Nanobody design against a HicB-like antitoxin

How can one binder suit a surface that mixes oily side chains, exposed backbone and charges of both signs? This site poses that problem across its strands, helices and loops. The target is a HicB-like antitoxin domain-containing protein from Paenibacillaceae, and the binder is a nanobody with three binding loops, CDR1 to CDR3. None of these binders has been made or assayed, so structures and outcomes alike are predictions.

Target sequence: MKKEYCFPAVLDFTGRHIAITFPDLDEALSQADSVEQALQRASDVLRLTLESRMDDNEPIPTPTPLQLIELAAGQRTILVTCSLNEKIKYDKKTLTLPHDLNVAAEAAGINFSQILQRALREELEQQ

Starting nanobody: EVQLVESGGGLVKPGGSLRLSCAASGFTFNDYYMAWFRQAPGKEREFVSAILDDGIASYVDSVKGRFTISRDNAKNSLYLQMNSLRAEDTAVYYCAAGDFASRKGNFYDYWGQGTLVTVSS

Here is the predicted structure of the unmutated complex.
Amino acid sequence: MKKEYCFPAVLDFTGRHIAITFPDLDEALSQADSVEQALQRASDVLRLTLESRMDDNEPIPTPTPLQLIELAAGQRTILVTCSLNEKIKYDKKTLTLPHDLNVAAEAAGINFSQILQRALREELEQQ
Amino acid sequence: EVQLVESGGGLVKPGGSLRLSCAASGFTFNDYYMAWFRQAPGKEREFVSAILDDGIASYVDSVKGRFTISRDNAKNSLYLQMNSLRAEDTAVYYCAAGDFASRKGNFYDYWGQGTLVTVSS
């Protein structure tokens, strides 16, 4: 499933390079020699940071609203977007079924989770 | 060849301090942002701190106010001053470097072999 993300970034123009930081993502830093390069690198570091957190099952925070970001002299904000495939989240359900059916299904090597998922998708598709 | 060599790890009592160093060679140090990561036994590697070439730094919340990252571009060296150390800071600490023109899947191009920090009575 593809999902869009939008996070504010802070560009700092006071140093030798344009510094790129993300108030909501401590590890997302980069720098650039021009505004055009900064936009590209901000998108890249956002994508890589979110992908890494998803791979490690780390939380993705709610983005800070742009108007709440406090800026120092020489700083500007931009909004940075990226599109990522979201990992499938699995839940556990405890269910009951007739004893004879359970024994027969286990003997046949049936994957209960796969059968359940297929049946639910078919039921939802009819809606 | 690119090398990142960490040093300064060791055993320290809770509340104590250590200073880690990372000597870099084989690349243009000033073009890379530098970072420290750590990996405790049985846990995944986690971000600790990063620093841009001009000194702008970021820290994971659990170390803010206790750890200070710094770099000396003339000496191609990265440092991590660790104060008020706690048992949960016990880990292997890794130095890492990323370049601004390319991204690999794990965000950083080069990694050191690590230095062990043990915080124990």

Residues are numbered sequentially along each chain, with no antibody scheme. Each trial makes swaps in the incumbent, the best design so far, and they carry forward only if they improve on it.

Trial 1. Problem: What do Asn30Gly in CDR1 and Asp53Ser in CDR2 do? Solution: Predicted binding is about unchanged. Position 53 trades a salt bridge with target Arg16 for hydrogen bonds to target Gln31, while position 30 loses its faint contact with that arginine. The polar gains and losses may cancel.

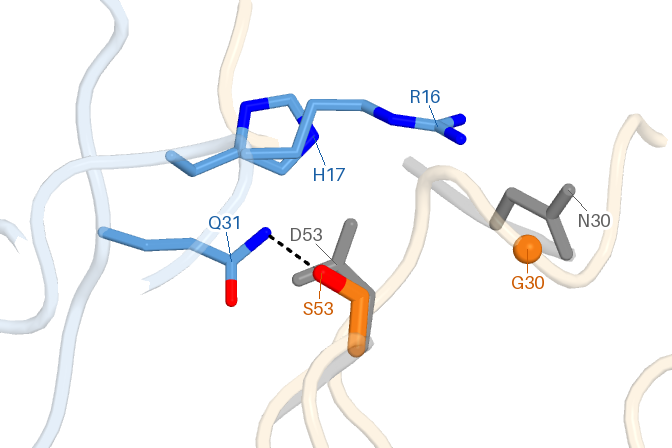
Asp53Ser and Asn30Gly near target Arg16, His17 and Gln31, with old side chains gray, new ones orange and target residues blue. Each close-up shows one of several predicted models, with close polar atoms joined by dashes; a bond that most other predictions lack is treated as absent in the text.

Trial 2. Problem: How does Arg103Gln in CDR3 fare? Solution: It is a much poorer predicted binder, with no reliable placement on the target. Arg103 only grazes target Asp44, so direct contacts explain little, though losing a positive charge near that acid may matter.

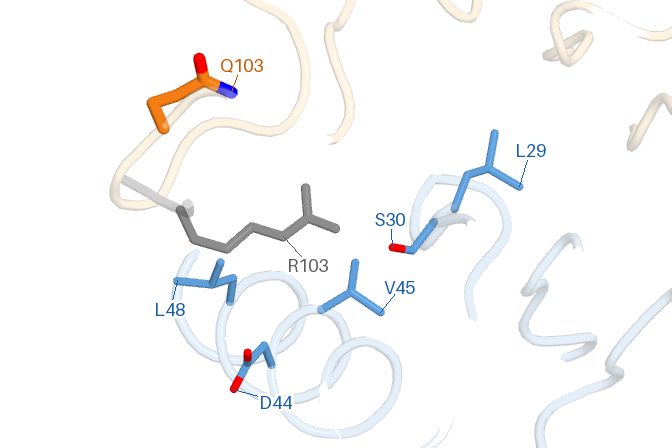
Arg103Gln with target Leu29, Ser30, Asp44, Val45 and Leu48.

Trial 3. Problem: What follows from Tyr33Met in CDR1 with Ile56Tyr in CDR2? Solution: The result is a comparable predicted binder. Ile56 rests against target Asp12, whereas Tyr56 lies on target Thr21 and Leu29, and Met33 skims the nearby strand. In the shifted pose, binder Asp99 gains a salt bridge to target Arg41, but binder Phe47 and Phe100 lose some packing.

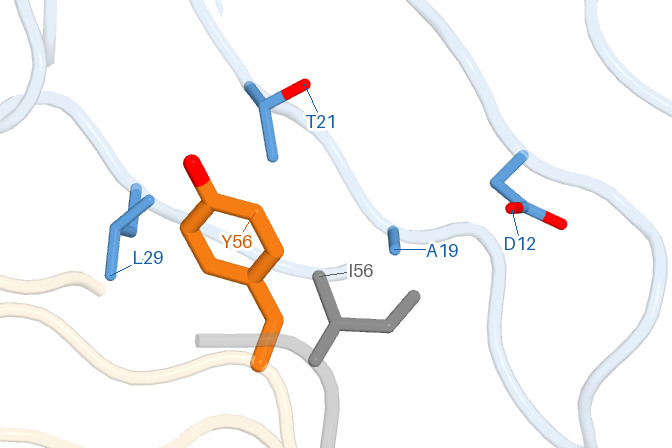
Ile56Tyr beside target Asp12, Ala19, Thr21 and Leu29.

Trial 4. Problem: What happens with Asn30Ser and Tyr33Val, both in CDR1? Solution: This much better predicted binder becomes the incumbent. Tyr33 has no stable target contact, and Val33 only brushes target Ser30 and Gln31. Yet the nanobody repositions: its residues 30 and 31 make backbone hydrogen bonds to target Gln31, and its Asp31 also bonds to target His17. Binder Glu44 leaves the like-charged target Asp56. Removing a bulky ring may permit this fit, although the swaps arrive together.

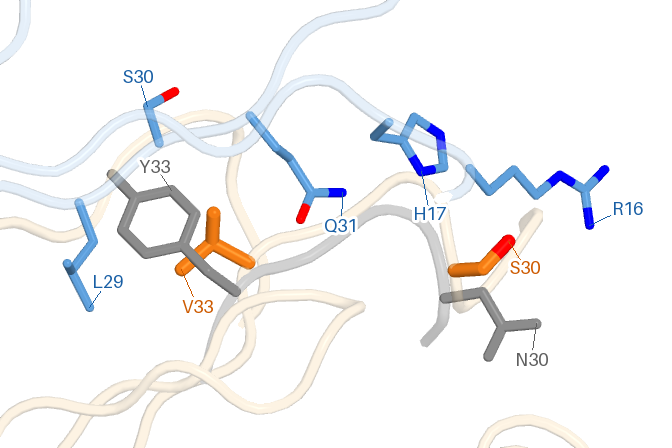
Asn30Ser and Tyr33Val with target Arg16, His17, Leu29, Ser30 and Gln31.

Trial 5. Problem: What is the effect of Leu52His in CDR2? Solution: A much poorer predicted binder results. Leu52 nestles against target Ala19, Leu29 and Ser30. Histidine keeps the first two contacts and hydrogen-bonds to the target backbone, but the pose moves and binder Ser30 loses its bond to target Gln31. A polar ring probably suits this oily patch less well than leucine.

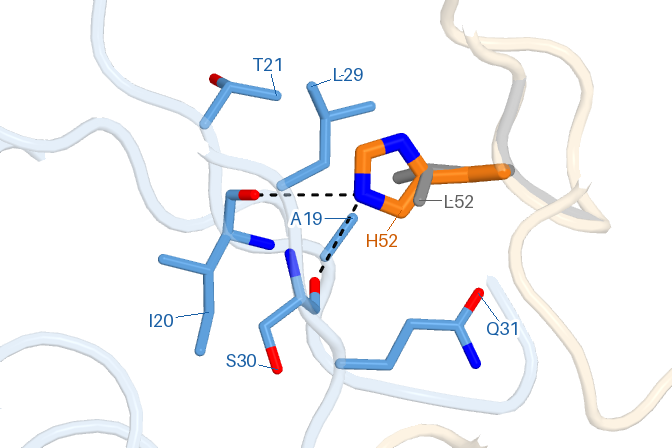
Leu52His among target Ala19, Ile20, Leu29 and Ser30, with the old binder overlaid on the new pose.

Trial 6. Problem: How do Ala50Ser and Leu52Tyr in CDR2 fare? Solution: They give a much poorer predicted binder that finds no convincing pose. Both original side chains lie by target Leu29, where added bulk and polarity may be hard to accommodate. Neither swap can be blamed alone.

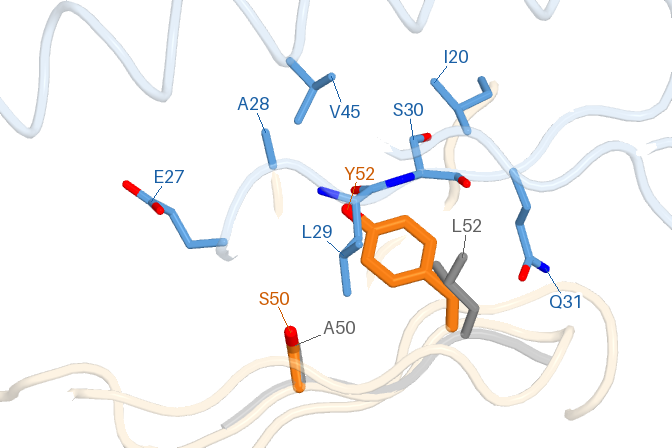
Leu52Tyr and Ala50Ser, overlaid on the earlier pose, near target Ile20, Leu29 and Ser30.

Trial 7. Problem: What does Ser30Gly do in CDR1? Solution: Predicted binding holds level, and the incumbent stays. Glycine preserves the backbone hydrogen bond to target Gln31, and binder Asp31 adds a salt bridge with target Arg16. The serine side chain looks dispensable, which points indirectly to Val33 in trial 4.

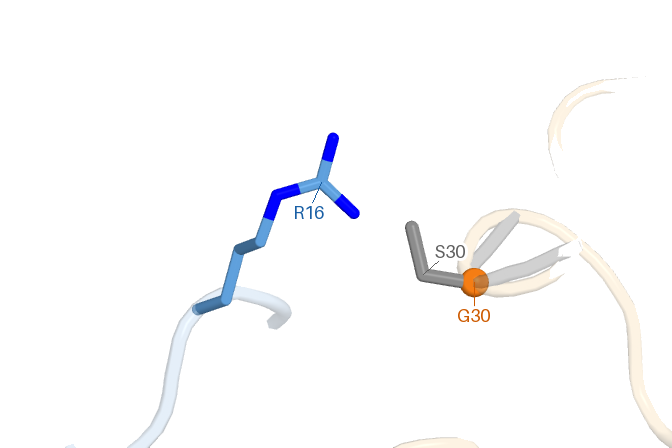
Ser30Gly near target Arg16, with the old binder overlaid on the new pose.

Trial 8. Problem: What comes of Val33Tyr in CDR1 with Ala101Lys in CDR3? Solution: The variant is a poorer predicted binder. Ala101 pairs backbone to backbone with target Leu29, whereas Lys101 lies against the likewise positive target Arg41. Tyr33 makes little contact, and the pose shifts, breaking CDR1's bonds to target His17 and Gln31. Ring bulk, charge repulsion or both could be responsible.

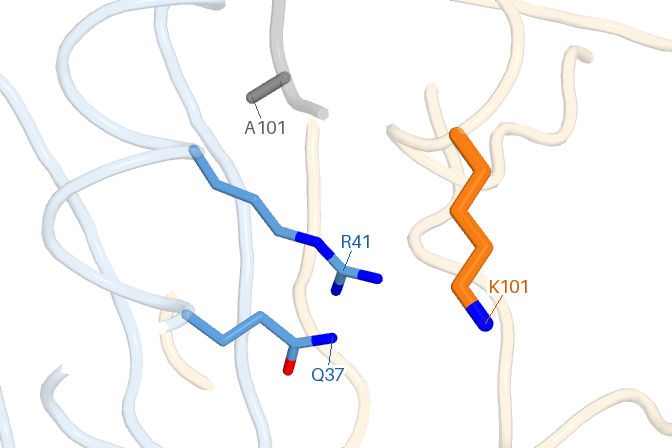
Ala101Lys beside target Gln37 and Arg41, with the old binder overlaid on the new pose.

Trial 9. Problem: What if CDR3 takes Asp99Ile, Ala101Ser and Lys104Ile? Solution: It makes neither a better nor a poorer predicted binder. The isoleucines retain packing at target Arg41 and Ser52 but forfeit salt bridges to target Arg41 and Asp56. New hydrogen bonds from binder Ser101 and Ser58 to the target backbone may compensate, or those bridges may be worth little.

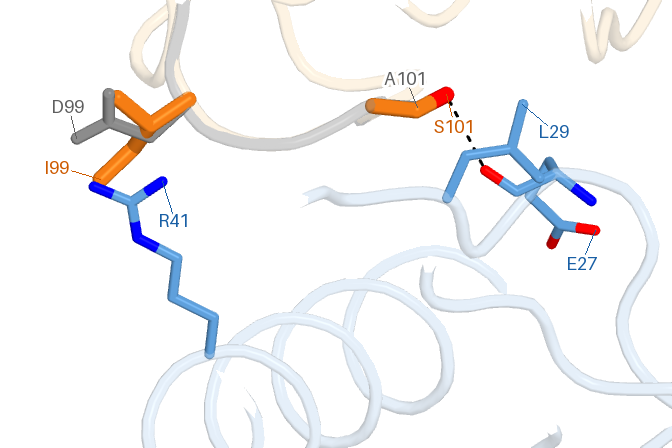
Asp99Ile and Ala101Ser with target Glu27, Leu29 and Arg41.

Trial 10. Problem: How do Ser30Asp, Asp54Phe and Ala101Glu, one in each loop, fare? Solution: Together they make a better predicted binder, the new incumbent. Asp54 hardly reaches target Ala19, while Phe54 lays its ring against target Gly15 and His17. Glu101 exchanges backbone pairing with target Leu29 for a salt bridge to target Arg41. As the pose shifts, CDR1 loses hydrogen bonds, but framework Phe47 regains target Asp26 and Glu27. The added packing and charge pairing plausibly outweigh the losses.

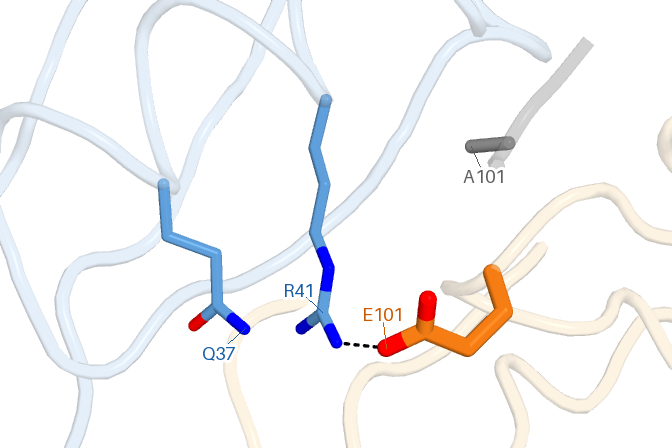
Ala101Glu beside target Gln37 and Arg41, with the old binder overlaid on the new pose.

Trial 11. Problem: What does Ala50Trp do in CDR2? Solution: It yields a much poorer predicted binder with no dependable pose. Alanine's methyl group already meets target Leu29, so there is probably no room for a double ring.

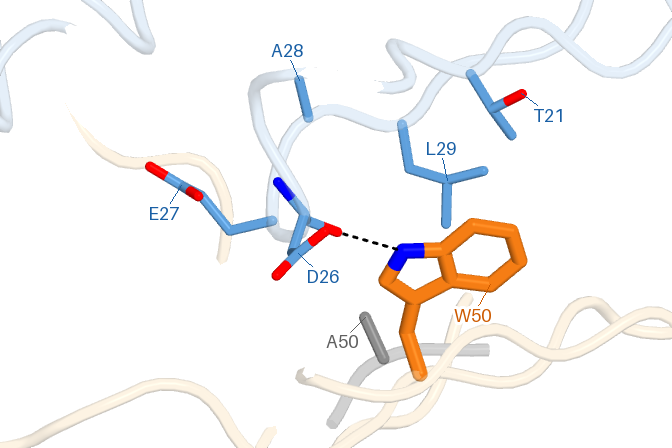
Ala50Trp near target Thr21, Asp26, Glu27, Ala28 and Leu29.

Trial 12. Problem: What follows from Val33Phe in CDR1 and Tyr108Glu in CDR3? Solution: This is a much poorer predicted binder. Val33 now sits against target Leu29, and Tyr108 both covers target Glu27 and bonds to its backbone. Neither replacement holds a steady contact, and binder Phe107 loses target Val45 and Leu48. Repulsion between glutamates may contribute, as may bulk at position 33.

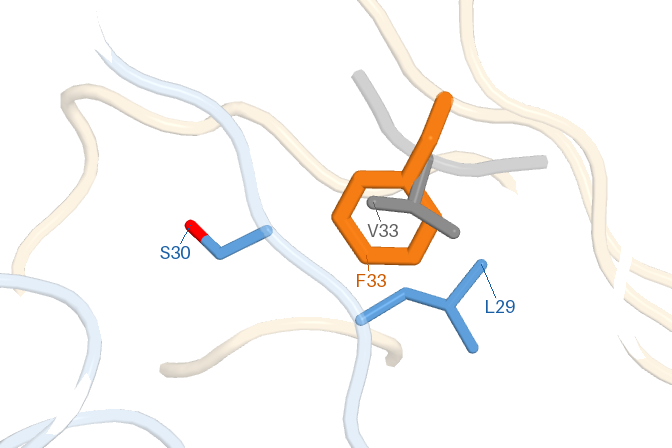
Val33Phe with target Leu29 and Ser30.

Trial 13. Problem: How does Gly105Glu in CDR3 fare? Solution: The predicted binder is much poorer, and its placement is uncertain. Gly105 only just meets target Leu48. A side chain could crowd that helix or strain the loop, and a negative one could also be repelled by nearby target Asp56.

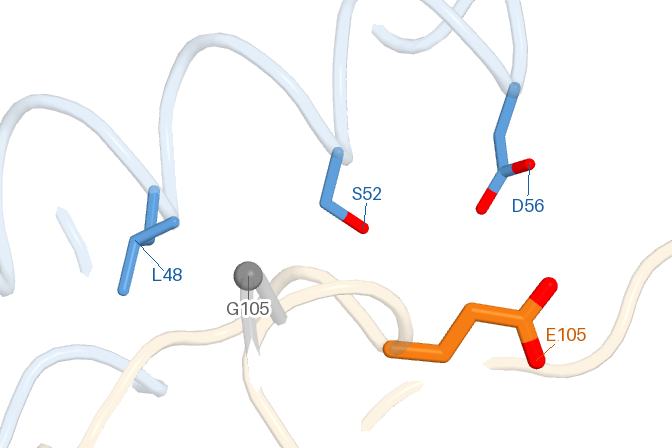
Gly105Glu, overlaid on the earlier pose, near target Leu48, Ser52 and Asp56.

Trial 14. Problem: What is the effect of Phe54Asn in CDR2? Solution: The swap makes a much poorer predicted binder. Packing against target Gly15 and His17 gives way to a glancing contact with target Ala19. The pose shifts, and binder Phe47 and Ala50 lose their packing while CDR1 gains polar contacts. This single swap shows that Phe54 matters in the incumbent, probably because its broad ring steadies the pose.

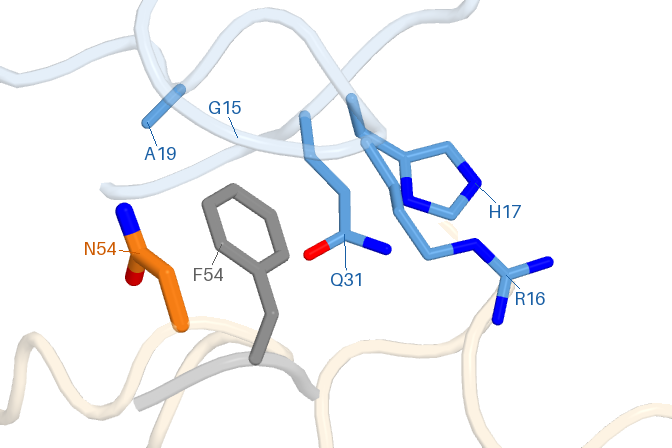
Phe54Asn with target Gly15, Arg16, His17, Ala19 and Gln31.

Trial 15. Problem: What do Phe100His and Gly105Phe do in CDR3? Solution: The pair gives a poorer predicted binder. His100 keeps the packing against target Ser30, Gln31 and Arg41, trading a backbone hydrogen bond to the arginine for a bond to the serine. Phe105 makes scant contact despite its size. Binder Tyr108 loses packing at target Glu27, and binder Glu44 nears target Asp56. These indirect changes may explain the decline.

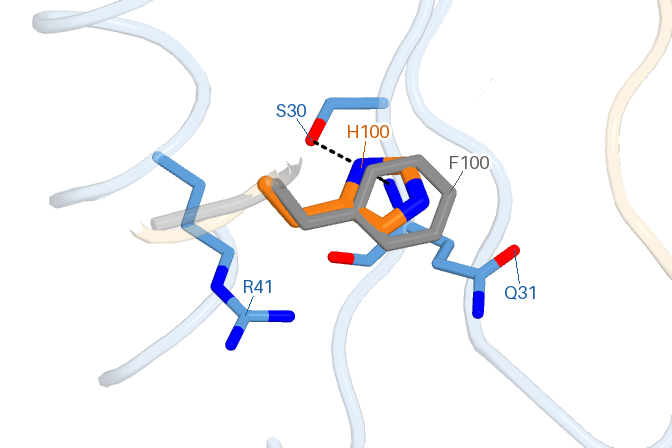
Phe100His beside target Ser30, Gln31 and Arg41.

Trial 16. Problem: What happens with Phe107Pro in CDR3? Solution: It is a better predicted binder and takes over as incumbent. Phe107 contacts target Leu29, Val45 and Leu48, whereas Pro107 lies along the helix at target Leu48, Thr49 and Ser52. Binder Arg103 now covers target Val45 and Leu48 and bonds to the backbone of target Leu29. The compact, rigid proline may shape the loop and free space for the arginine.

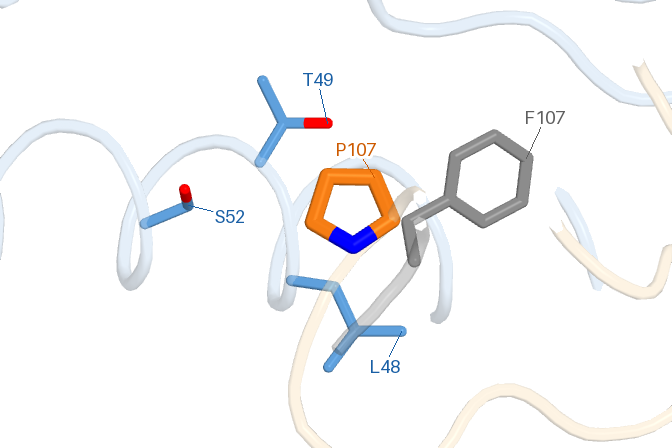
Phe107Pro with target Leu48, Thr49 and Ser52, with the old binder overlaid on the new pose.

Trial 17. Problem: How does Leu52Trp in CDR2 fare? Solution: The outcome is a much poorer predicted binder. Tryptophan reaches beyond leucine's patch to target Thr21 and Gln31 and adds hydrogen bonds. However, binder Ala50 loses target Leu29, and binder Asp53 and Phe54 lose target Gln31. The large ring seems to gain its contacts at its neighbours' expense.

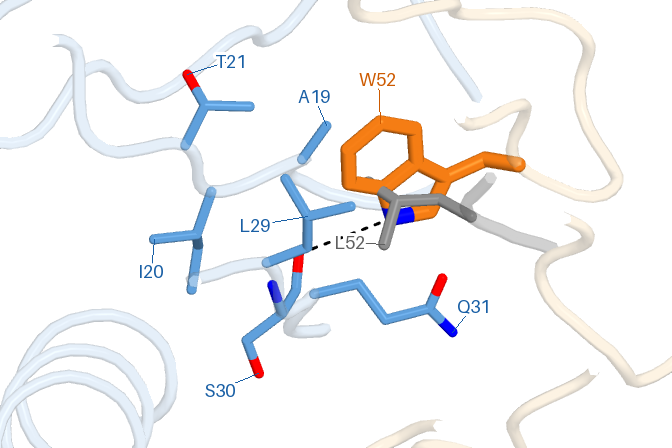
Leu52Trp among target Ala19, Thr21, Leu29, Ser30 and Gln31.

Trial 18. Problem: What does Leu52Phe do at the same position? Solution: It gives a poorer predicted binder. Phenylalanine keeps leucine's contacts and adds target Thr21, but the pose moves, separating binder Asp53 from target Arg16 and Gln31, and binder Phe54 from target His17. Since even a nonpolar ring falls short, shape probably matters here as well as oiliness.

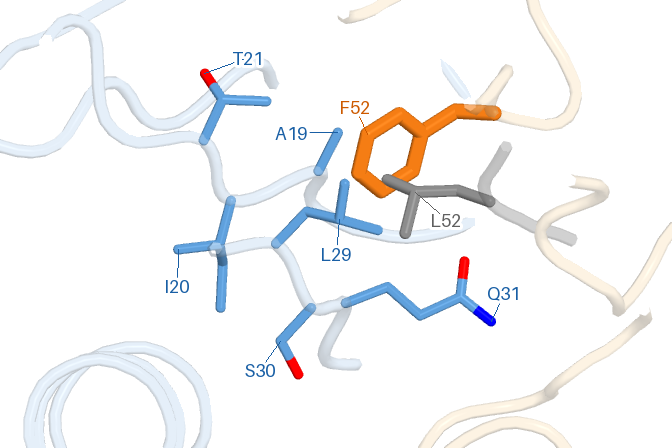
Leu52Phe among target Ala19, Thr21, Leu29, Ser30 and Gln31.

The best design overall comes from trial 16. It differs from the start by Asn30Asp, Tyr33Val, Asp54Phe, Ala101Glu and Phe107Pro, and is a much better predicted binder with a confidently modelled interface.

Final nanobody: EVQLVESGGGLVKPGGSLRLSCAASGFTFDDYVMAWFRQAPGKEREFVSAILDFGIASYVDSVKGRFTISRDNAKNSLYLQMNSLRAEDTAVYYCAAGDFESRKGNPYDYWGQGTLVTVSS

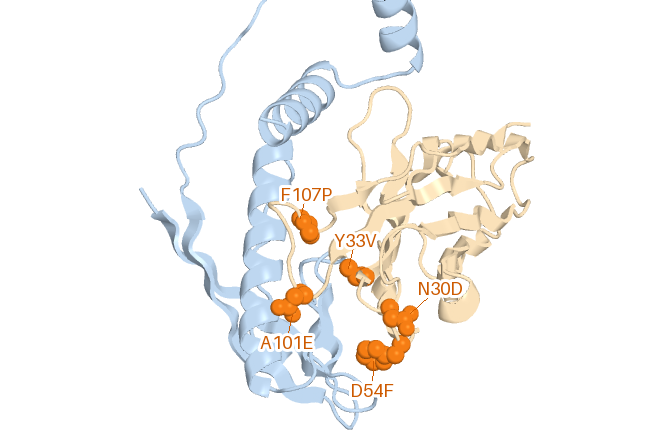
The whole final complex, with the target pale blue, the binder pale orange and side chains that differ from the start as orange spheres.

On the target's strands, around Ala19 and Leu29, the predictions favor modest aliphatic side chains: binder Ala50, Leu52 and probably Val33. At the target loop from Gly15 to His17, they favor the ring of binder Phe54. Binder Asp53 and Glu101 pair with target Arg16 and Arg41, though some salt bridges can be traded at little predicted cost.

Along the target helix, the predictions favor binder Arg103, a compact Pro107 and probably glycine at 105. Binder Phe100 covers target Ser30 and Gln31, while binder Phe47 and Tyr108 meet the target's acidic loop. The predictions argue against rings at binder position 52 and probably 33, bulk at 50, an acid at 105, and losing Arg103 or Phe54. Above all, they favor side chains that fit without dislodging their neighbours.